Interviewer: What chemical problem does this site pose?

Designer: The target, a TonB C-terminal domain-containing protein from Pseudomonadota, offers a largely helical surface where aromatic rings and small residues lie among charged side chains. A binder has to cover the greasy parts without leaving polar groups stranded. The structures and binding effects here are model predictions, and experiments might show something different.

Interviewer: The target sequence is: MILALLLQTAMPPMPAWDMMPPLRLREERHVSAESSQFVAGEYAQGHCARPGAMPHLSLDVALLIDHDGTVAASVPRAIDCPTVEQFAAGLATGWARGNLARRARRIGWYRLRLDFDWTG

The starting nanobody, numbered sequentially rather than by an antibody scheme, is: QVQLVESGGGLVQTGGSLRLSCAASGRTSDLFNMGWFRQAPGKEREFVSSIFWEIGAPFYANSVKGRFTISRDNAKNTVYLQMNSLKAEDTAVYYCAAITISSSGLSPFGGYEYWGQGTQVTVSS

Predicted structure:
Amino acid sequence: MILALLLQTAMPPMPAWDMMPPLRLREERHVSAESSQFVAGEYAQGHCARPGAMPHLSLDVALLIDHDGTVAASVPRAIDCPTVEQFAAGLATGWARGNLARRARRIGWYRLRLDFDWTG
Amino acid sequence: QVQLVESGGGLVQTGGSLRLSCAASGRTSDLFNMGWFRQAPGKEREFVSSIFWEIGAPFYANSVKGRFTISRDNAKNTVYLQMNSLKAEDTAVYYCAAITISSSGLSPFGGYEYWGQGTQVTVSS
Repeated sequence: MILALLLQTAMPPMPAWDMMPPLRLREERHVSAESSQFVAGEYAQGHCARPGAMPHLSLDVALLIDHDGTVAASVPRAIDCPTVEQFAAGLATGWARGNLARRARRIGWYRLRLDFDWTG
Repeated sequence: QVQLVESGGGLVQTGGSLRLSCAASGRTSDLFNMGWFRQAPGKEREFVSSIFWEIGAPFYANSVKGRFTISRDNAKNTVYLQMNSLKAEDTAVYYCAAITISSSGLSPFGGYEYWGQGTQVTVSS
């Protein structure tokens, strides 16, 4: 019974993207040139269903912050590009782990914006 | 401080398979990414594959896509590389590498801080 209740504690529903507060990090992170080149490569190789026309991409990742600042879930914004979406989710999760500002330690959904730029 | 120990290298014929393992020990709670690099004699070390530790999302060099599969077991702090359809050009020393969330750069493709001793993979006809 107790184990079944723990399995029933599903994630709270994710709010609309514009209703999520931004995640405040203790130490700011920036997308590396290497990471931007990966994203550019996915577009150039046709791995994205809807290729972008601009040499940049802003992509939000929703992160569920649990007690003690644990990242309990990550949901990248759907842009019809699963490889870039998974890449963004992994980066955002790594940026948040052990790196939350005090105010961002409340349980809830937050958004992190990743900016990829390959203008050259 | 993270220590990495590779195993599973060896001699195999073209078309064969090998499974590499890399066990991490030490301060493994902060792992961001683990991966595999390889270096053939006279060549630069090159990226083979890596995996985000937390979410399990894999990445591959184009030369190995479809033939190699990376996976991890968080409980054992171990990453695996299943190498199928091996070719002569896969002959190299394979290095396990890791990066932690305390690193100044966080990328699945480079900037790795911790390295194993390497395990030889030789593919013969």

How do they meet?

Designer: The binder's CDR1 lies by target Gly94 and Arg97, CDR2 covers the helix around Gly90, and CDR3 reaches Arg29, Glu34, Phe38 and Phe87. Each mutant is compared with the reference, meaning the best design so far.

Interviewer: What does Leu106 to Gly do in the binder's CDR3?

Designer: Predicted binding is improved, and this becomes the reference. The leucine rested against target Arg29, whereas the glycine backbone hydrogen-bonds to target Trp95. Binder Ile101 and Ser103 give up their bonds to Arg29, while Ser107 gains one to target Ser32 and Ile101 moves against Gly94. Glycine's flexibility probably lets the loop settle differently.

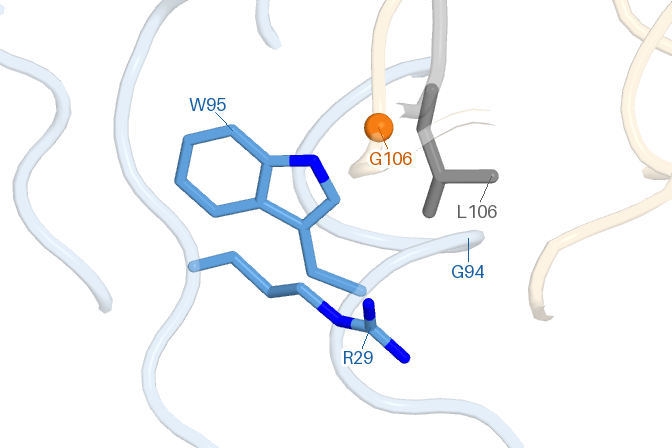
Leu106 to Gly near target Arg29, Gly94 and Trp95, with the old side chain gray, the new orange and target residues blue. Here and below, any dashes link polar atoms that lie close in one sampled model; only those that persist from model to model count as bonds in the text.

Interviewer: And Leu31 to Ile, in CDR1?

Designer: Predicted affinity falls sharply. Leu31 hydrogen-bonds to target Arg97 through its backbone, and the mutant has no reliable binding arrangement. Isoleucine has the same backbone groups, so that contact doesn't explain the drop.

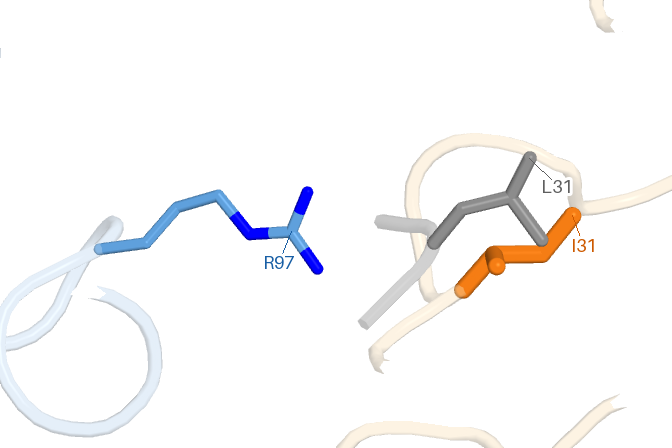
Leu31 to Ile beside target Arg97.

Interviewer: What about Ile55 to Ser in CDR2 with Gly105 to Gln in CDR3?

Designer: The predicted effect is strongly negative. Ile55 covers target Ala89, Gly90 and Thr93, but the small, polar serine makes no lasting contact. Position 105 only grazes the target either way, and the bond from binder Gly106 to Trp95 disappears. Lost nonpolar cover is a plausible cause, though either replacement could be responsible.

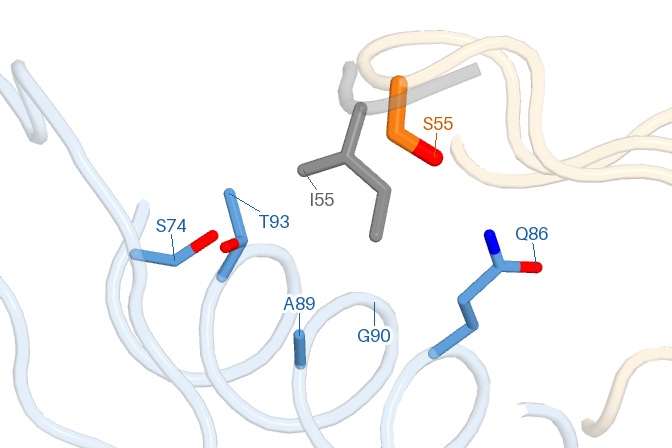
Ile55 to Ser near target Ala89, Gly90 and Thr93.

Interviewer: How does Pro108 to Phe fare in CDR3?

Designer: It is much less likely to bind, by the model. The proline sits against target Phe87 and Leu91, and with phenylalanine no convincing complex emerges. A compact ring that also restrains the loop may suit this spot better than a bulky aromatic group.

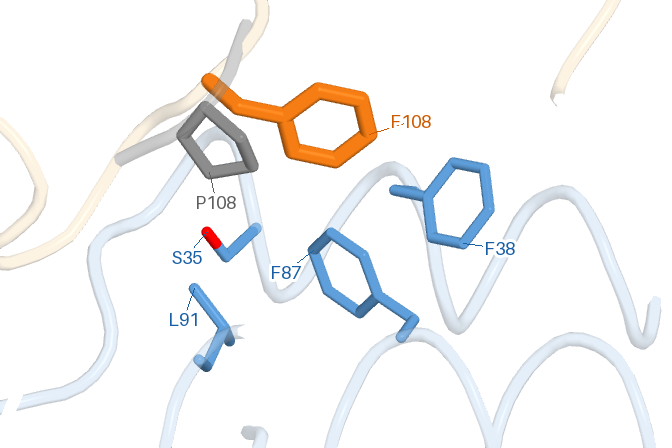
Pro108 to Phe among target Phe38, Phe87 and Leu91.

Interviewer: In CDR1, what follows from Ser29 to Met?

Designer: A large fall in predicted affinity. The backbone bond to target Arg97 survives, but binder Gly106 and Ser107 lose their bonds to Trp95 and Ser32, and Ile101 shifts from Gly94 to Arg97. The longer side chain may disturb CDR3 indirectly.

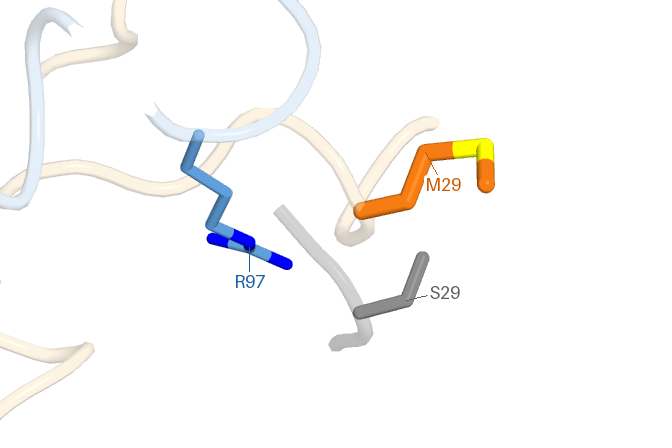
Ser29 to Met beside target Arg97.

Interviewer: And Ala57 to Thr, in CDR2?

Designer: Predicted binding is reduced. Both residues touch target Gln86, so the extra bulk gains no new partner. The same two CDR3 hydrogen bonds vanish, along with Ile101's contact with Gly94, perhaps because the branched side chain nudges the whole binder.

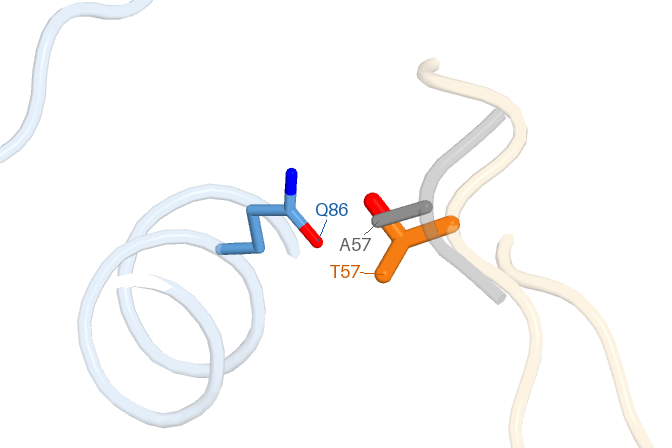
Ala57 to Thr beside target Gln86.

Interviewer: Suppose Asp30 to Phe in CDR1 comes with Ile55 to Met?

Designer: That mutant is far less likely to bind, by the model, and cannot be placed with confidence. Asp30 only brushes target Arg97, though its charge may complement it, while Ile55 covers the helix at Ala89, Gly90 and Thr93. Lost charge and altered shape can't be separated here.

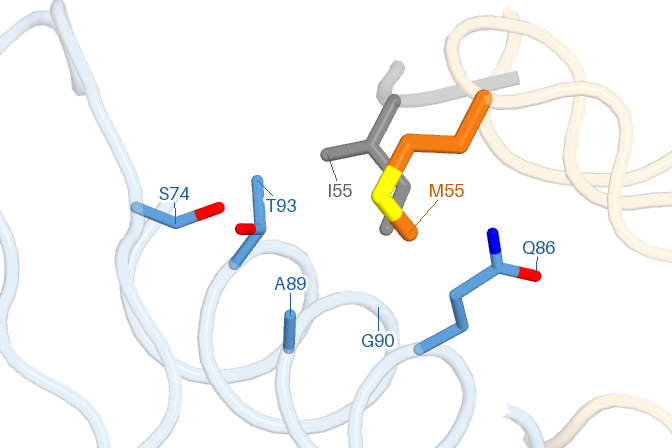
Ile55 to Met near target Ala89, Gly90 and Thr93.

Interviewer: What does Glu54 to Gln do in CDR2?

Designer: Predicted affinity drops steeply. The glutamate lies against target Thr93 and forms a salt bridge with Arg97, while the mutant finds no dependable placement. Glutamine is nearly the same shape but neutral, which points to the negative charge as the thing that matters.

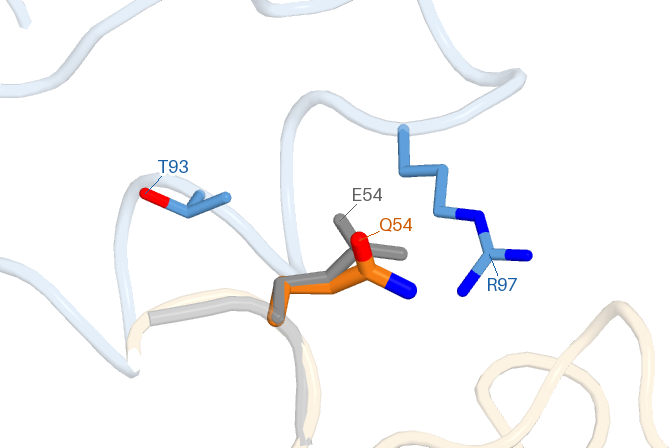
Glu54 to Gln, overlaid on the earlier design's pose, with target Thr93 and Arg97.

Interviewer: And Phe59 to Leu, at the end of CDR2?

Designer: Predicted affinity rises, so the reference now carries Gly106 and Leu59. The phenylalanine touched target Phe38, Gln86 and Phe87, and leucine keeps only the two aromatic partners. A smaller hydrophobic side chain may nestle against those rings more comfortably.

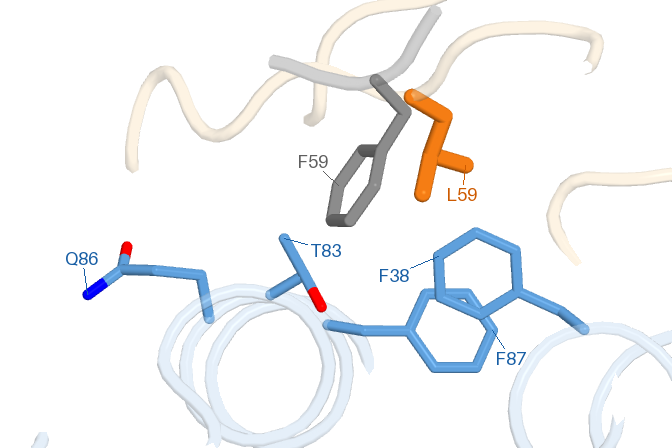
Phe59 to Leu near target Phe38, Gln86 and Phe87.

Interviewer: How does Ala57 to Met compare with that reference?

Designer: The predicted effect is negative. Methionine reaches beyond target Gln86 to Thr83 and Phe87, but binder Asn62 loses a hydrogen bond to target Gln45. Touching more residues need not help, perhaps because making room shifts neighboring contacts.

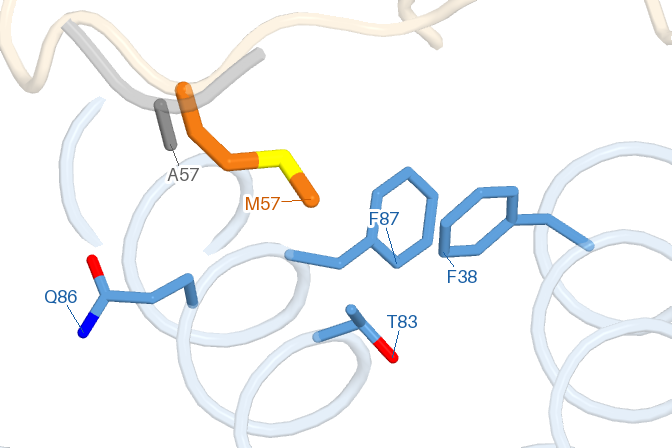
Ala57 to Met near target Thr83, Gln86 and Phe87.

Interviewer: What about Leu31 to Ile again, now with Leu59 present?

Designer: Predicted binding is essentially unchanged, and the reference stays. The backbone bond to target Arg97 dwindles to a glancing contact. The same replacement was very costly earlier, so its effect seems to depend on the surrounding sequence, in a way the contacts don't reveal.

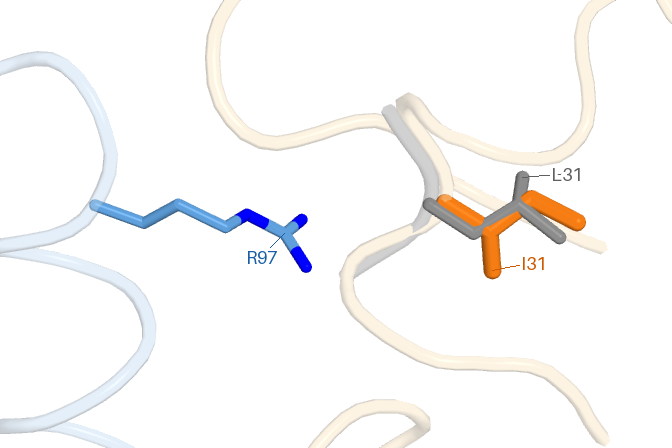
Leu31 to Ile in the Leu59 design, beside target Arg97.

Interviewer: And Phe32 to Tyr, in CDR1?

Designer: It is less likely to bind, by the model. Phenylalanine touches target Leu91 and Gly94, whereas tyrosine keeps only Gly94, and binder Ile101 picks up Arg97. The added hydroxyl may be unwelcome on this nonpolar patch.

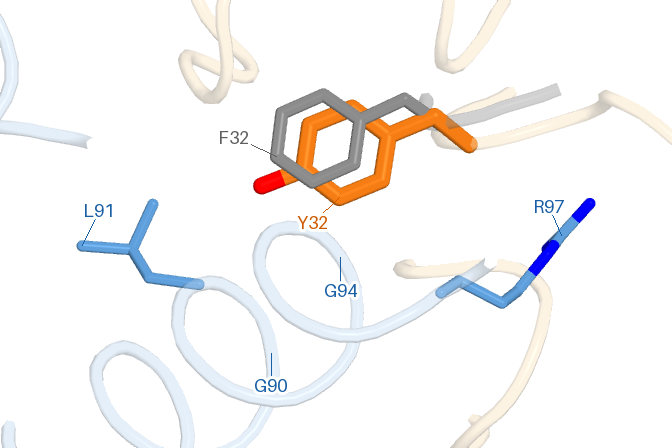
Phe32 to Tyr near target Leu91, Gly94 and Arg97.

Interviewer: What happens with Gly106 to Thr plus Ser107 to Met in CDR3?

Designer: Predicted binding is greatly reduced, with no trustworthy complex. In the reference these residues hydrogen-bond to target Trp95 and Ser32, respectively. Threonine restricts the backbone and methionine lacks serine's hydroxyl, so either could undo the arrangement.

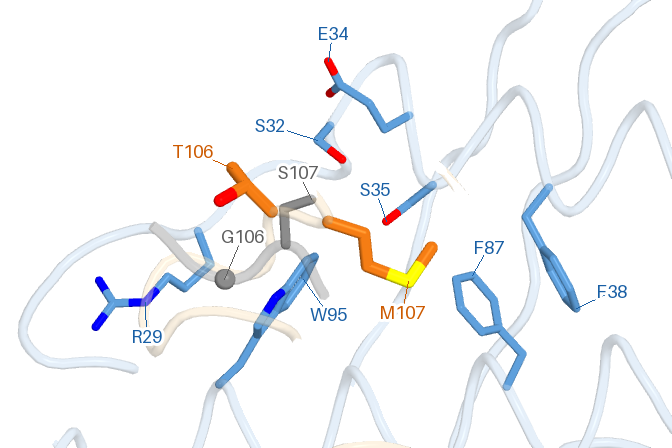
Gly106 to Thr and Ser107 to Met near target Ser32, Glu34 and Trp95.

Interviewer: And Leu31 to Ile together with Glu54 to Asp?

Designer: The predicted effect is positive, and both replacements join the reference. Ile31 keeps the backbone bond to target Arg97. Asp54 retains the salt bridge and the Thr93 contact, though it no longer lies along Arg97, and binder Ile101 leaves Gly94. Ile31 alone made little difference to the same reference, which hints at the shorter acid, but Asp54 never appears without it, so the two may cooperate.

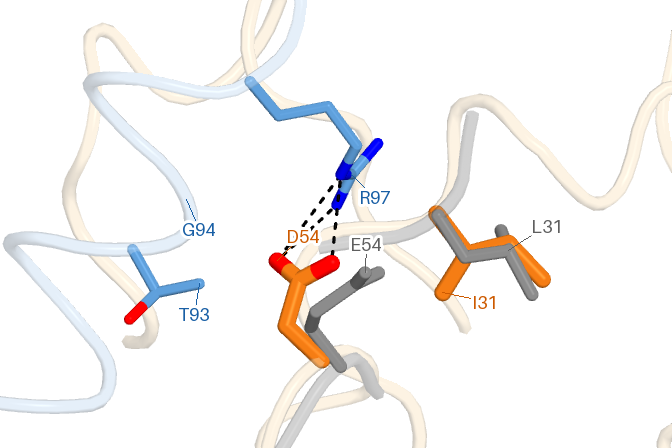
Leu31 to Ile and Glu54 to Asp near target Thr93, Gly94 and Arg97.

Interviewer: What about Asp30 to Met with Asp54 to Asn?

Designer: Predicted affinity falls a long way, and the binder has no well-defined placement. Two negative charges near target Arg97 go at once: Asp30, which scarcely touches it, and Asp54, which forms the salt bridge. This agrees with the glutamine result at 54, although Met30 may contribute.

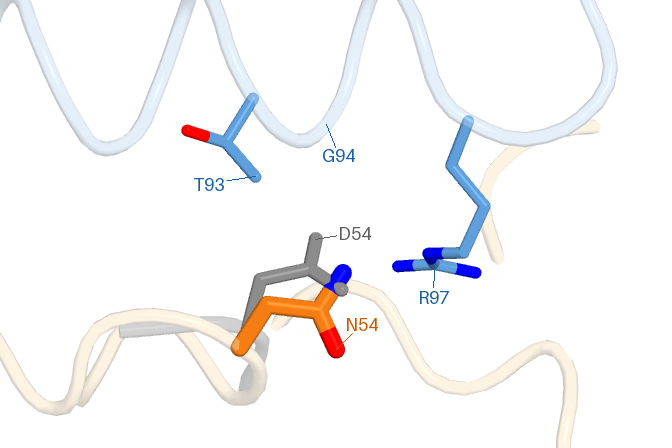
Asp54 to Asn, overlaid on the earlier design's pose, with target Thr93, Gly94 and Arg97.

Interviewer: How does Ala57 to Asn fare?

Designer: Predicted binding is reduced. Asparagine keeps the contact with target Gln86 and adds a hydrogen bond to its backbone, which may not repay the cost of shedding water. With threonine and methionine also behind alanine, the simplest inference is that space here is limited.

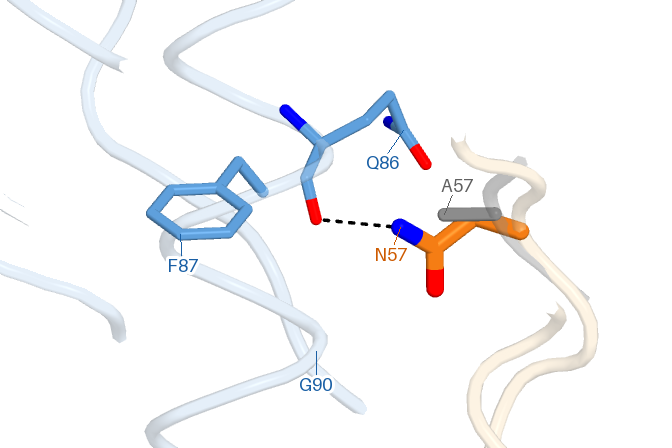
Ala57 to Asn near target Gln86, Phe87 and Gly90.

Interviewer: And Phe52 to Trp, in CDR2?

Designer: The predicted effect is heavily negative. Phe52 lies across target Phe87, Gly90 and Leu91, where glycine's lack of a side chain lets a ring approach the helix closely. Tryptophan yields no credible complex, possibly because its double ring is too large.

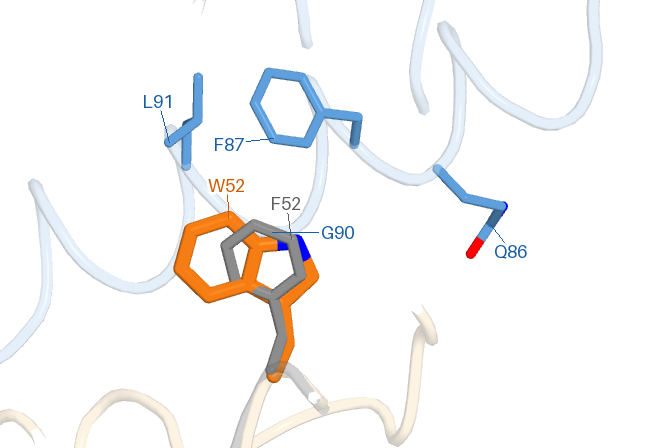
Phe52 to Trp, overlaid on the earlier design's pose, with target Phe87, Gly90 and Leu91.

Interviewer: What about Phe52 to Val?

Designer: This mutant is much less likely to bind, by the model, and its placement is also uncertain. Valine is hydrophobic but probably too short to span those three target residues. Taken with tryptophan, that suggests the site needs a particular size and shape.

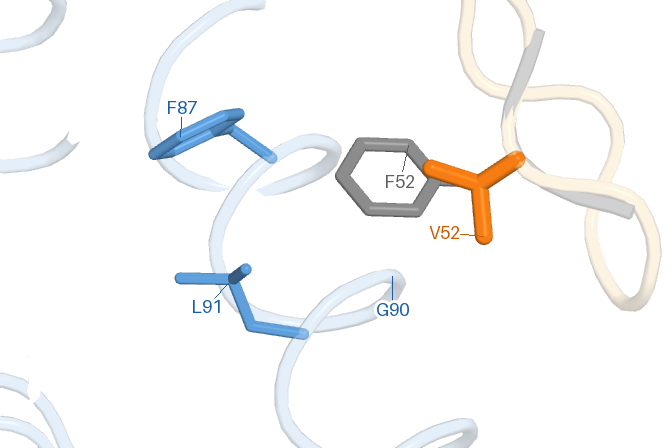
Phe52 to Val, overlaid on the earlier design's pose, with target Phe87, Gly90 and Leu91.

Interviewer: Which design comes out best overall?

Designer: The one with Leu31 to Ile, Glu54 to Asp, Phe59 to Leu and Leu106 to Gly. Its predicted binding is far better than the starting design's, and its interface is modelled with confidence.

Its sequence is: QVQLVESGGGLVQTGGSLRLSCAASGRTSDIFNMGWFRQAPGKEREFVSSIFWDIGAPLYANSVKGRFTISRDNAKNTVYLQMNSLKAEDTAVYYCAAITISSSGGSPFGGYEYWGQGTQVTVSS

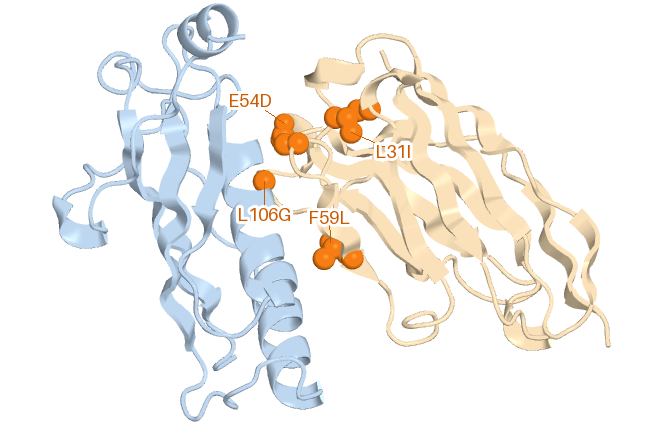
The final complex, with the target pale blue, the binder pale orange and side chains that differ from the start as orange spheres.

Interviewer: So what does this target want from a binder?

Designer: The predictions favor closely fitted nonpolar cover over target Phe38 and the helix from Phe87 to Gly94. On the binder, that means phenylalanine at 32 and 52, leucine at 59, proline at 108 and probably isoleucine at 55. Binder Phe109 also covers target Phe38 and Phe87, and framework Lys65 forms a salt bridge with target Glu42, though neither is varied.

At the polar edges, they favor an acid at binder position 54 facing target Arg97, best as aspartate paired with Ile31, and a Gly106 and Ser107 segment that hydrogen-bonds to target Trp95 and Ser32. They argue against neutralizing 54, resizing Phe52, adding a hydroxyl at 32, or enlarging Ser29, Ala57 or Pro108. Fit and charge appear to matter more here than added bulk.